# Fitting a minibinder to a JAB domain-containing protein from Runella

A tryptophan on a short helical turn is the landmark of this site on a JAB domain-containing protein from Runella. Around it lie strands bearing tyrosines and aliphatic side chains, and loops carrying charged groups. The binder is a 64-residue miniprotein with three helices.

Target sequence, possibly one domain of a larger protein: MMIFKSKDGRSAVEVSQSIQKNIESYSAISGKNETGGILIGNYKWNQTLAVISEITGPPSDSKMGLTWFKRGIRGLKQLIEKSWIKGHYYIGEWHFHPYASPNPSRQDIQEMKNIATSKIYNCPEPILVIIGGCVDNFKLRVFVSLGKNQLIELYS

Starting binder: MSINEMKFGGDPHEIKLVLKELRGKLSKRELDRLGDKLLREKTKPFKEILEEVKKEVAEEEAAQ

Predicted complex (target, then binder):
Amino acid sequence: MMIFKSKDGRSAVEVSQSIQKNIESYSAISGKNETGGILIGNYKWNQTLAVISEITGPPSDSKMGLTWFKRGIRGLKQLIEKSWIKGHYYIGEWHFHPYASPNPSRQDIQEMKNIATSKIYNCPEPILVIIGGCVDNFKLRVFVSLGKNQLIELYS
Amino acid sequence: MSINEMKFGGDPHEIKLVLKELRGKLSKRELDRLGDKLLREKTKPFKEILEEVKKEVAEEEAAQ
């Protein structure tokens, strides 16, 4: 169980061991290619805390290479609708940087800016989880896109 | 696909932003109750929902 917090204490994200293992599993299967998916979860109102309850792998219409990932959308509408019945929502993105540090690229920052301002997602503070490295040497970093296109890191 | 077609109640992201600013002004129990109510209520004014929350929490705490 990891809880990542901003330095100002105004943002927090919970990553369970189960969620961490799922992210690592998708990353290990992908190997040398980037991969990723969406984050589904809910908020704990009394703690200003986002809890990740589920992640996806890449939708089948995704495109990916050694240093880039473009998430598709196939199947996501149905998943989000099903999750809503359980009180869970789209809350962000994750992706894998194979054999590299989990540093957000310029493209990662721009994509989170696009999501934060998109009426399609209606999610002004989407979470970004980046996993880097390889099997037995994975590292996670967690970020939140804030209004005015800011990306801040959260620390465990 | 349009994610906008999947709304089933209040907007949880807007609720999160509102409650973020009320932290320290309401109790943990009040914040939790308020978030849950705002998620389900679409038409009732915020002020009315907030007063209901305060009353309900006060009654629960008086019964303990």

Every structure and every verdict on binding here comes from computation, not measurement.

At the start, binder helix 1 supplies most of the interface. Its Pro12, His13 and Lys16 gather around target Tyr43, its Ile15 and Leu19 rest against the landmark Trp45, and its Lys20 and Glu21 form salt bridges with target Glu125 and Arg10, respectively. Helix 2 meets target Trp45 and Asn46.

Each step makes one or more substitutions in the best binder so far, called the reference, and is compared with it.

## Step 1: E5Y and G35I

With E5Y and G35I together, the design ranks far worse, and the starting binder remains the reference. Binder Glu5 sits in a loop with no lasting target contact, while Gly35 on helix 2 just grazes target Trp45. The variant cannot be placed reliably, so its contacts are unknown. A branched isoleucine may not fit where glycine has only a hydrogen, but this step cannot separate the two substitutions.

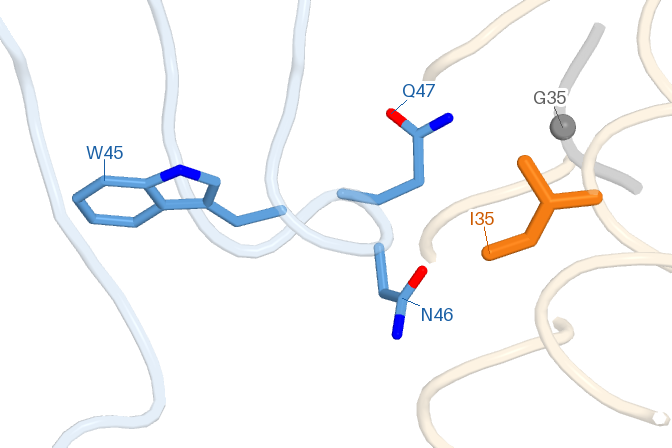
G35I is shown near target Trp45, Asn46 and Gln47, with the old side chain in gray, the new one in orange and target residues in blue. The close-ups each come from a single predicted structure, whose polar contacts are dashed; some don't hold up in repeat predictions, and the text doesn't count them.

## Step 2: K16Q

K16Q strengthens the modelled interaction and becomes the reference. On helix 1, Lys16 lies against target Tyr43 and forms a salt bridge with Glu125; glutamine keeps only the Tyr43 contact. A close approach of like charges, binder Lys20 and target Arg10, also disappears. Burying a charge is costly, so a neutral residue may suit this spot even at the price of a salt bridge.

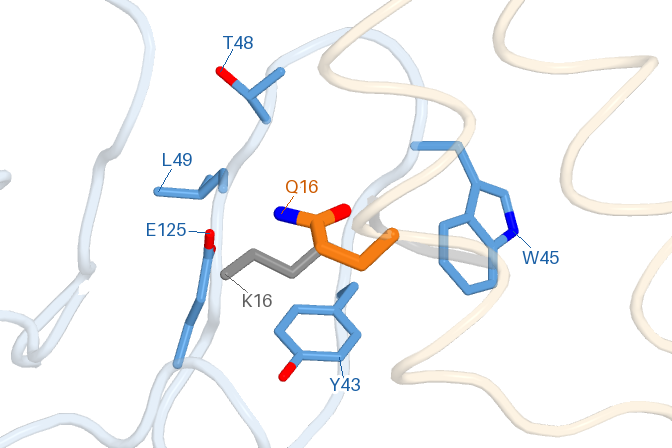
K16Q is shown with target Tyr43, Trp45, Thr48, Leu49 and Glu125.

## Step 3: H13D

H13D ranks far worse and is discarded. In the reference, His13 on helix 1 hydrogen-bonds to target Tyr43 and the backbone of Tyr90, and nestles among Tyr43, Tyr89, Ile91, Asn122, Cys123 and Pro124. With aspartate, no dependable binding arrangement emerges. The shorter side chain probably fails to fill this niche while bringing a negative charge into sheltered surroundings.

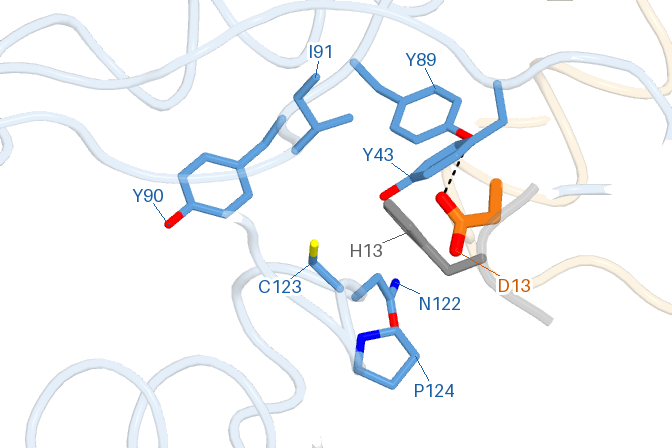
H13D appears among target Tyr43, Tyr89 to Ile91, and Asn122 to Pro124.

## Step 4: L19M

L19M leaves the ranking about where it was, so leucine stays. Both side chains reach from helix 1 to lie against target Trp45. The broad indole ring seems to accept either a branched or a flexible hydrophobic partner of this size.

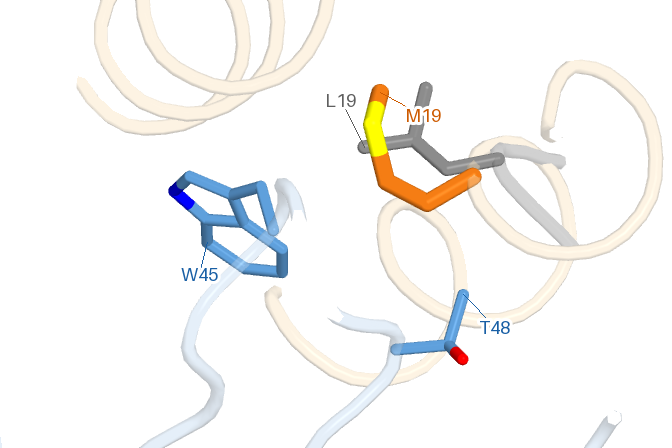
L19M is drawn beside target Trp45 and Thr48.

## Step 5: G35W

After G35W, the modelled interaction is far weaker, and glycine is retained. The light contact between binder Gly35 and target Trp45 gives way to a complex too uncertain to interpret. This time the position changes alone. Helix 2 likely passes too close to the target to admit a bulky side chain, which could also account for step 1.

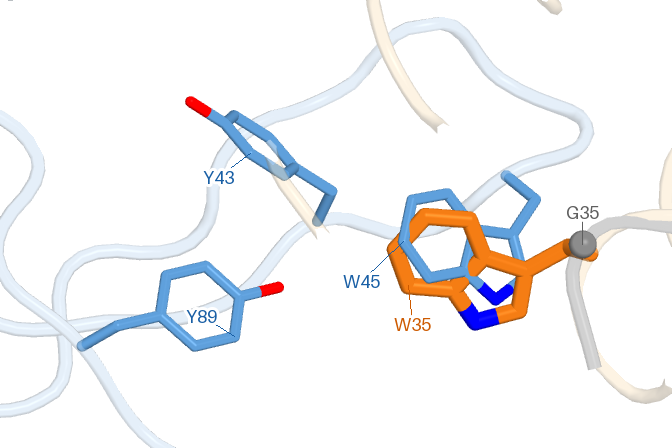
The G35W variant is overlaid on the earlier design's pose, near target Tyr43, Trp45 and Tyr89.

## Step 6: Q16F

Q16F ranks better and is carried forward. Where binder Gln16 meets only target Tyr43, phenylalanine also reaches Trp45, Thr48 and Leu49. Its ring appears to fill a largely hydrophobic hollow, which fits the progression from charged lysine through neutral glutamine to a nonpolar residue. The gain comes even though binder Lys20 loses contact with target Arg10, and binder Leu31 with target Asn46.

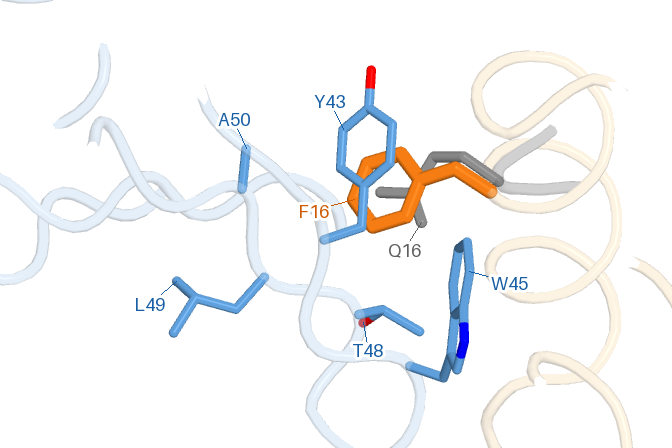
Q16F is shown among target Tyr43, Trp45, Thr48, Leu49 and Ala50.

## Step 7: K28R

K28R makes little difference to the ranking and is not kept. Lys28 on binder helix 2 only brushes target Asn46, and arginine similarly skims Asn46 and Gln47. Exchanging one long, positive side chain for another leaves the contact marginal.

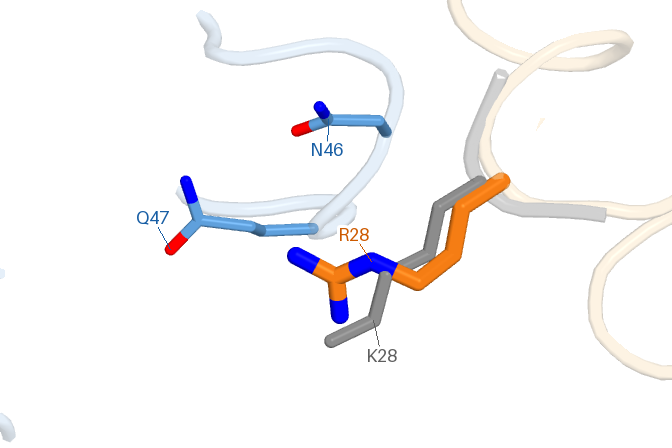
K28R appears next to target Asn46 and Gln47.

## Step 8: L17I

The modelled interaction gets stronger with L17I, giving a new reference. On helix 1, both leucine and isoleucine sit against target Pro124 and Glu125, but the neighbouring binder Phe16 now also reaches target Ala50. Isoleucine branches closer to the backbone and may subtly change how the helix seats. Its own contacts do not explain the gain.

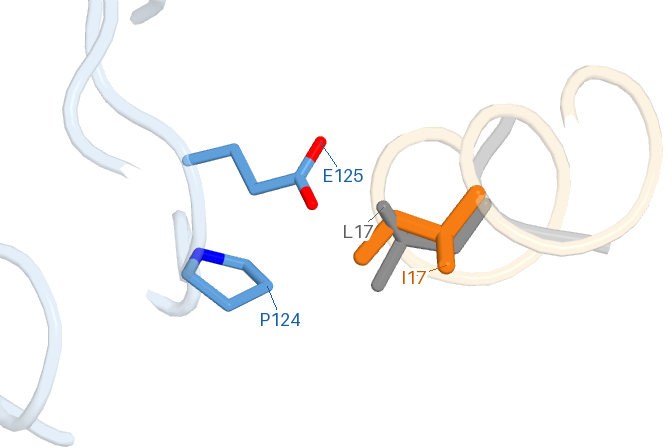
L17I is drawn with target Pro124 and Glu125.

## Step 9: F8M

F8M ranks about level with the reference, which stands. Neither phenylalanine nor methionine at this binder loop position holds a contact with the target. A large hydrophobic side chain presumably offers little to an interface it does not reach.

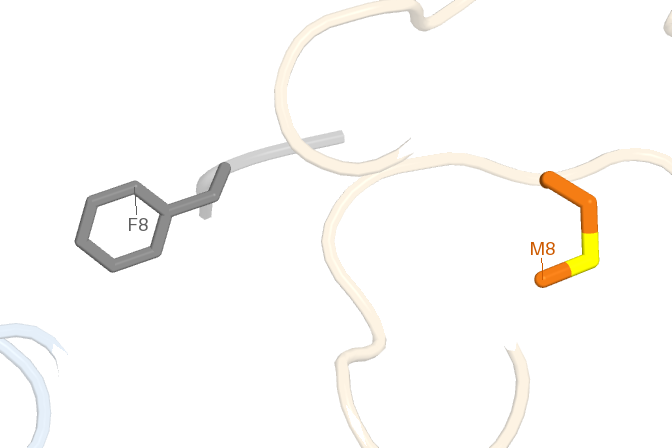
F8M is shown with the old binder overlaid on the new pose and no target residue near enough to draw.

## Step 10: K25E and K28E

Together, K25E and K28E rank better, and both enter the reference. Binder position 25, on helix 1, has no persistent target contact before or after. On helix 2, Glu28 settles against target Asn46, which lysine only grazed. That makes position 28 the likelier contributor, but two charge reversals also make the binder more negative overall, and this step cannot divide the credit.

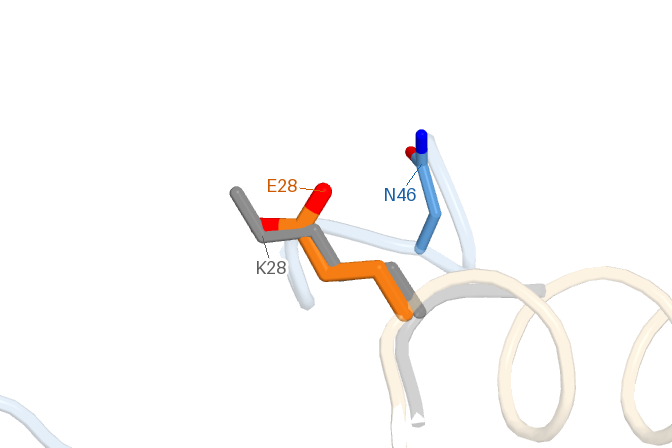
K28E is shown beside target Asn46.

## Step 11: R23K and I49V

Pairing R23K with I49V leaves the modelled interaction essentially unchanged, and neither is adopted. Arg23 on binder helix 1 touches and hydrogen-bonds to target Thr48. Lysine does the same and adds a hydrogen bond to the backbone of target Gln47, while binder His13 gains contact with target Tyr89. Position 49, on helix 3, stays out of the interface. An extra surface hydrogen bond may bring little because it replaces one with water.

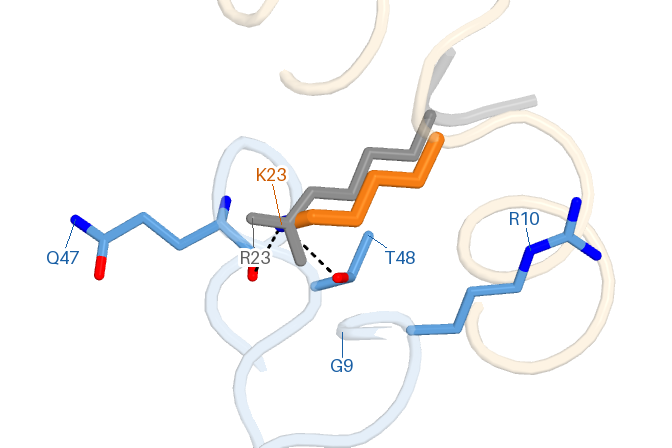
R23K appears with target Gly9, Arg10, Gln47 and Thr48.

## Step 12: N4D and R23K

N4D with R23K ranks about the same, so the reference holds. Binder loop position 4 does not engage the target as either residue. Lys23 preserves arginine's interactions with target Thr48, bonds to the Gln47 backbone and also touches Gly9 and Arg10. Binder His13 picks up target Tyr89, and binder Lys20 picks up Arg10 and Ser11. More contacts need not mean stronger predicted binding.

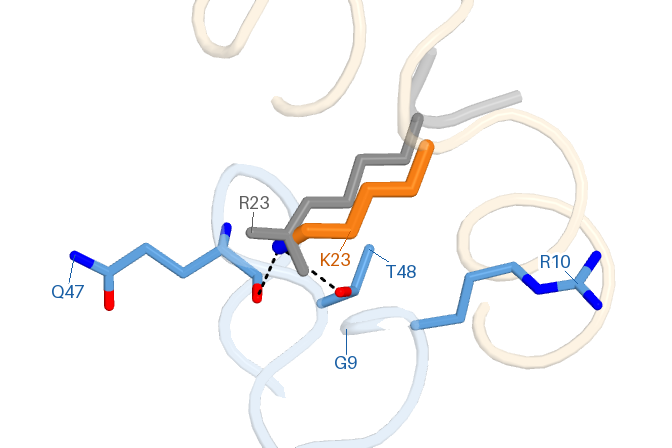
R23K is drawn near target Gly9, Arg10, Gln47 and Thr48.

## Step 13: E28K

E28K weakens the modelled interaction, and glutamate stays. The restored lysine again scarcely reaches target Asn46, although binder His13 gains contact with target Asn122. Because binder Glu25 remains, this reversal isolates position 28 and supports its contribution in step 10. Asparagine is neutral, so glutamate's advantage may lie in a closer polar fit or in broader electrostatics.

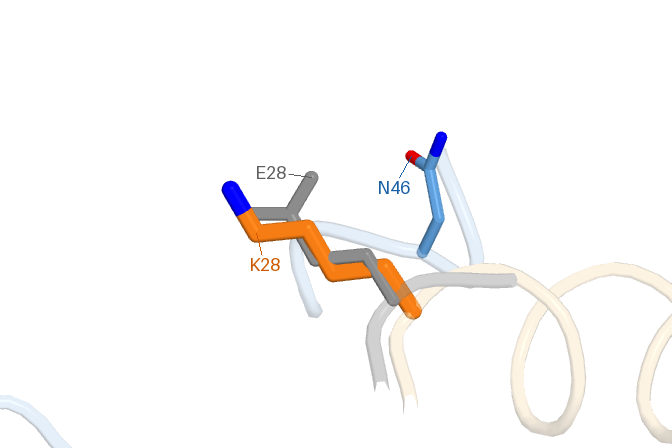
E28K is shown next to target Asn46.

## Step 14: G35K and D36E

The combination of G35K and D36E ranks far worse and is dropped. On the reference's helix 2, Gly35 skims target Trp45 and Asp36 hydrogen-bonds to it; the variant has no trustworthy placement. Lysine may crowd the tryptophan, consistent with the other replacements of Gly35. The longer glutamate could also disturb the hydrogen bond, but its effect is not isolated.

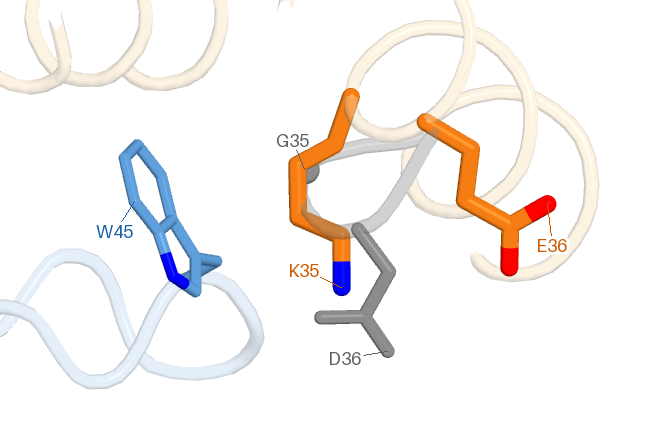
G35K and D36E are drawn with target Trp45.

## Step 15: R23K

On its own, R23K gives much the same ranking, and arginine remains. Lysine keeps the interactions with target Thr48 and adds hydrogen bonds to the backbones of Gly9 and Gln47. Binder His13 and Lys20 gain contacts with target Tyr89 and Arg10, respectively. Either positive residue seems adequate, suggesting that the partner substitutions in steps 11 and 12 conceal no benefit.

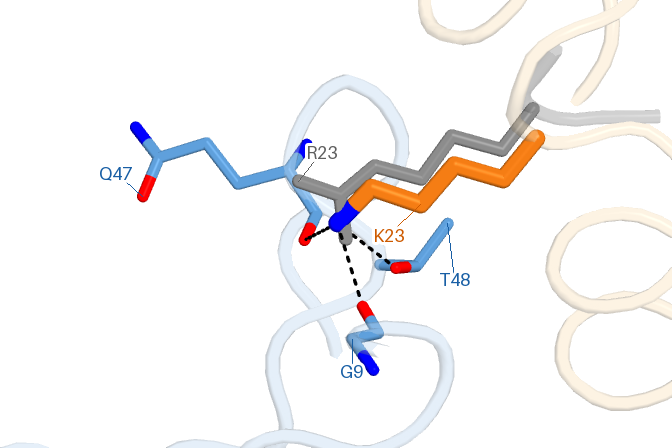
R23K appears beside target Gly9, Gln47 and Thr48.

## Step 16: L19A

L19A ranks worse and is set aside. Binder Leu19 rests on target Trp45, whereas alanine makes only glancing contact with Trp45 and Thr48. The salt bridge between binder Glu21 and target Arg10 is also lost. Since methionine is tolerated here, the position probably needs enough hydrophobic bulk to cover the indole ring.

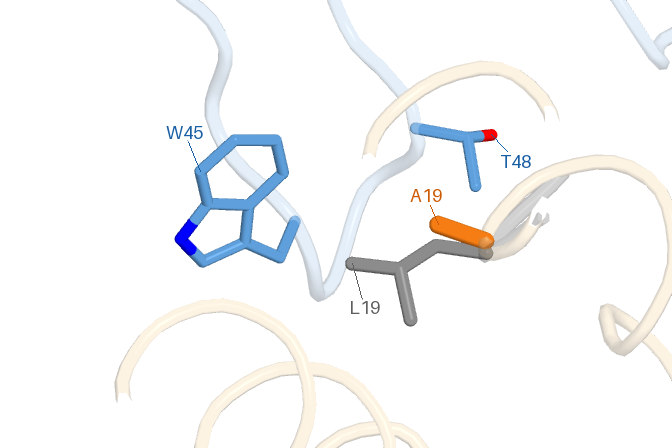
L19A is shown with target Trp45 and Thr48.

## Step 17: A63K

The modelled interaction holds steady with A63K, which is not retained. Position 63 lies at the end of binder helix 3, where neither alanine nor lysine engages the target. The added charge probably faces solvent.

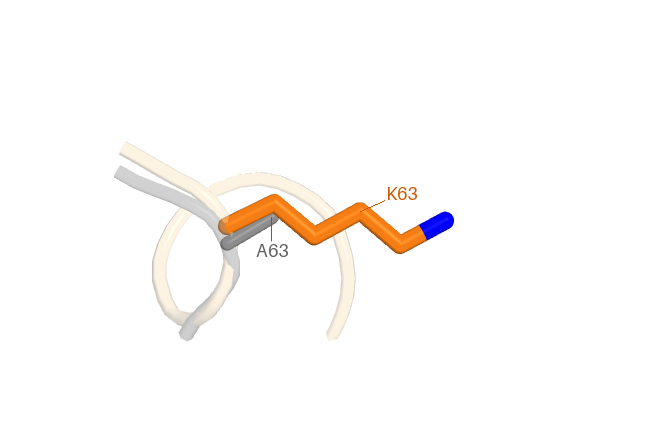
A63K is shown with no target residue close enough to draw.

## Step 18: R40K and A63K

R40K and A63K together produce no appreciable shift in rank, leaving the reference in place. Neither binder position, on helices 2 and 3 respectively, maintains a target contact before or after. R40K also preserves charge, so the interface has little apparent reason to respond.

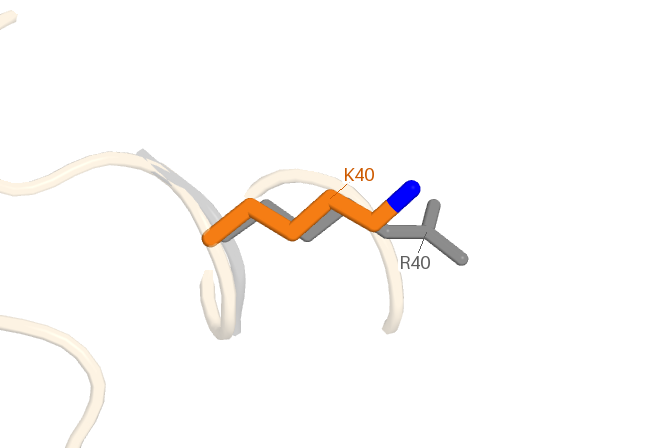
R40K appears without target residues, as none is near enough to draw.

## The final design

The best design is the reference established in step 10. It carries K16F, L17I, K25E and K28E, ranks far better than the start, and has a confidently predicted interface.

Final binder: MSINEMKFGGDPHEIFIVLKELRGELSERELDRLGDKLLREKTKPFKEILEEVKKEVAEEEAAQ

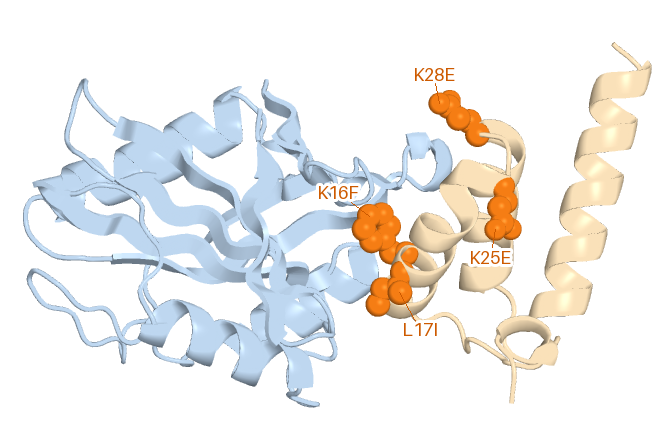
The whole final complex shows the target in pale blue and the binder in pale orange, with side chains that differ from the start as orange spheres.

## What this target wants from a binder

The predictions favor a binder whose first helix fits closely around target Tyr43 and Trp45. Binder position 13 suits a histidine that both fills space and hydrogen-bonds. At position 16, phenylalanine is preferred to glutamine, and glutamine to lysine. Isoleucine is favored over leucine at 17, against target Pro124 and Glu125, while leucine or methionine at 19 covers Trp45.

Around this core, the models accept arginine or lysine at binder position 23 beside target Thr48, prefer glutamate at 28 beside Asn46, and favor keeping glycine at 35 beside Trp45. The final model also uses binder Pro12, Ile15 and Asp32 for packing, Asp11 and Asp36 for hydrogen bonds, and Lys20 and Glu21 for salt bridges, though none of these is tested alone.

The predictions argue against bulk at binder position 35, aspartate at 13, alanine at 19, and a positive charge at 16 or 28. They offer little reward for substitutions confined to positions that do not reach the target.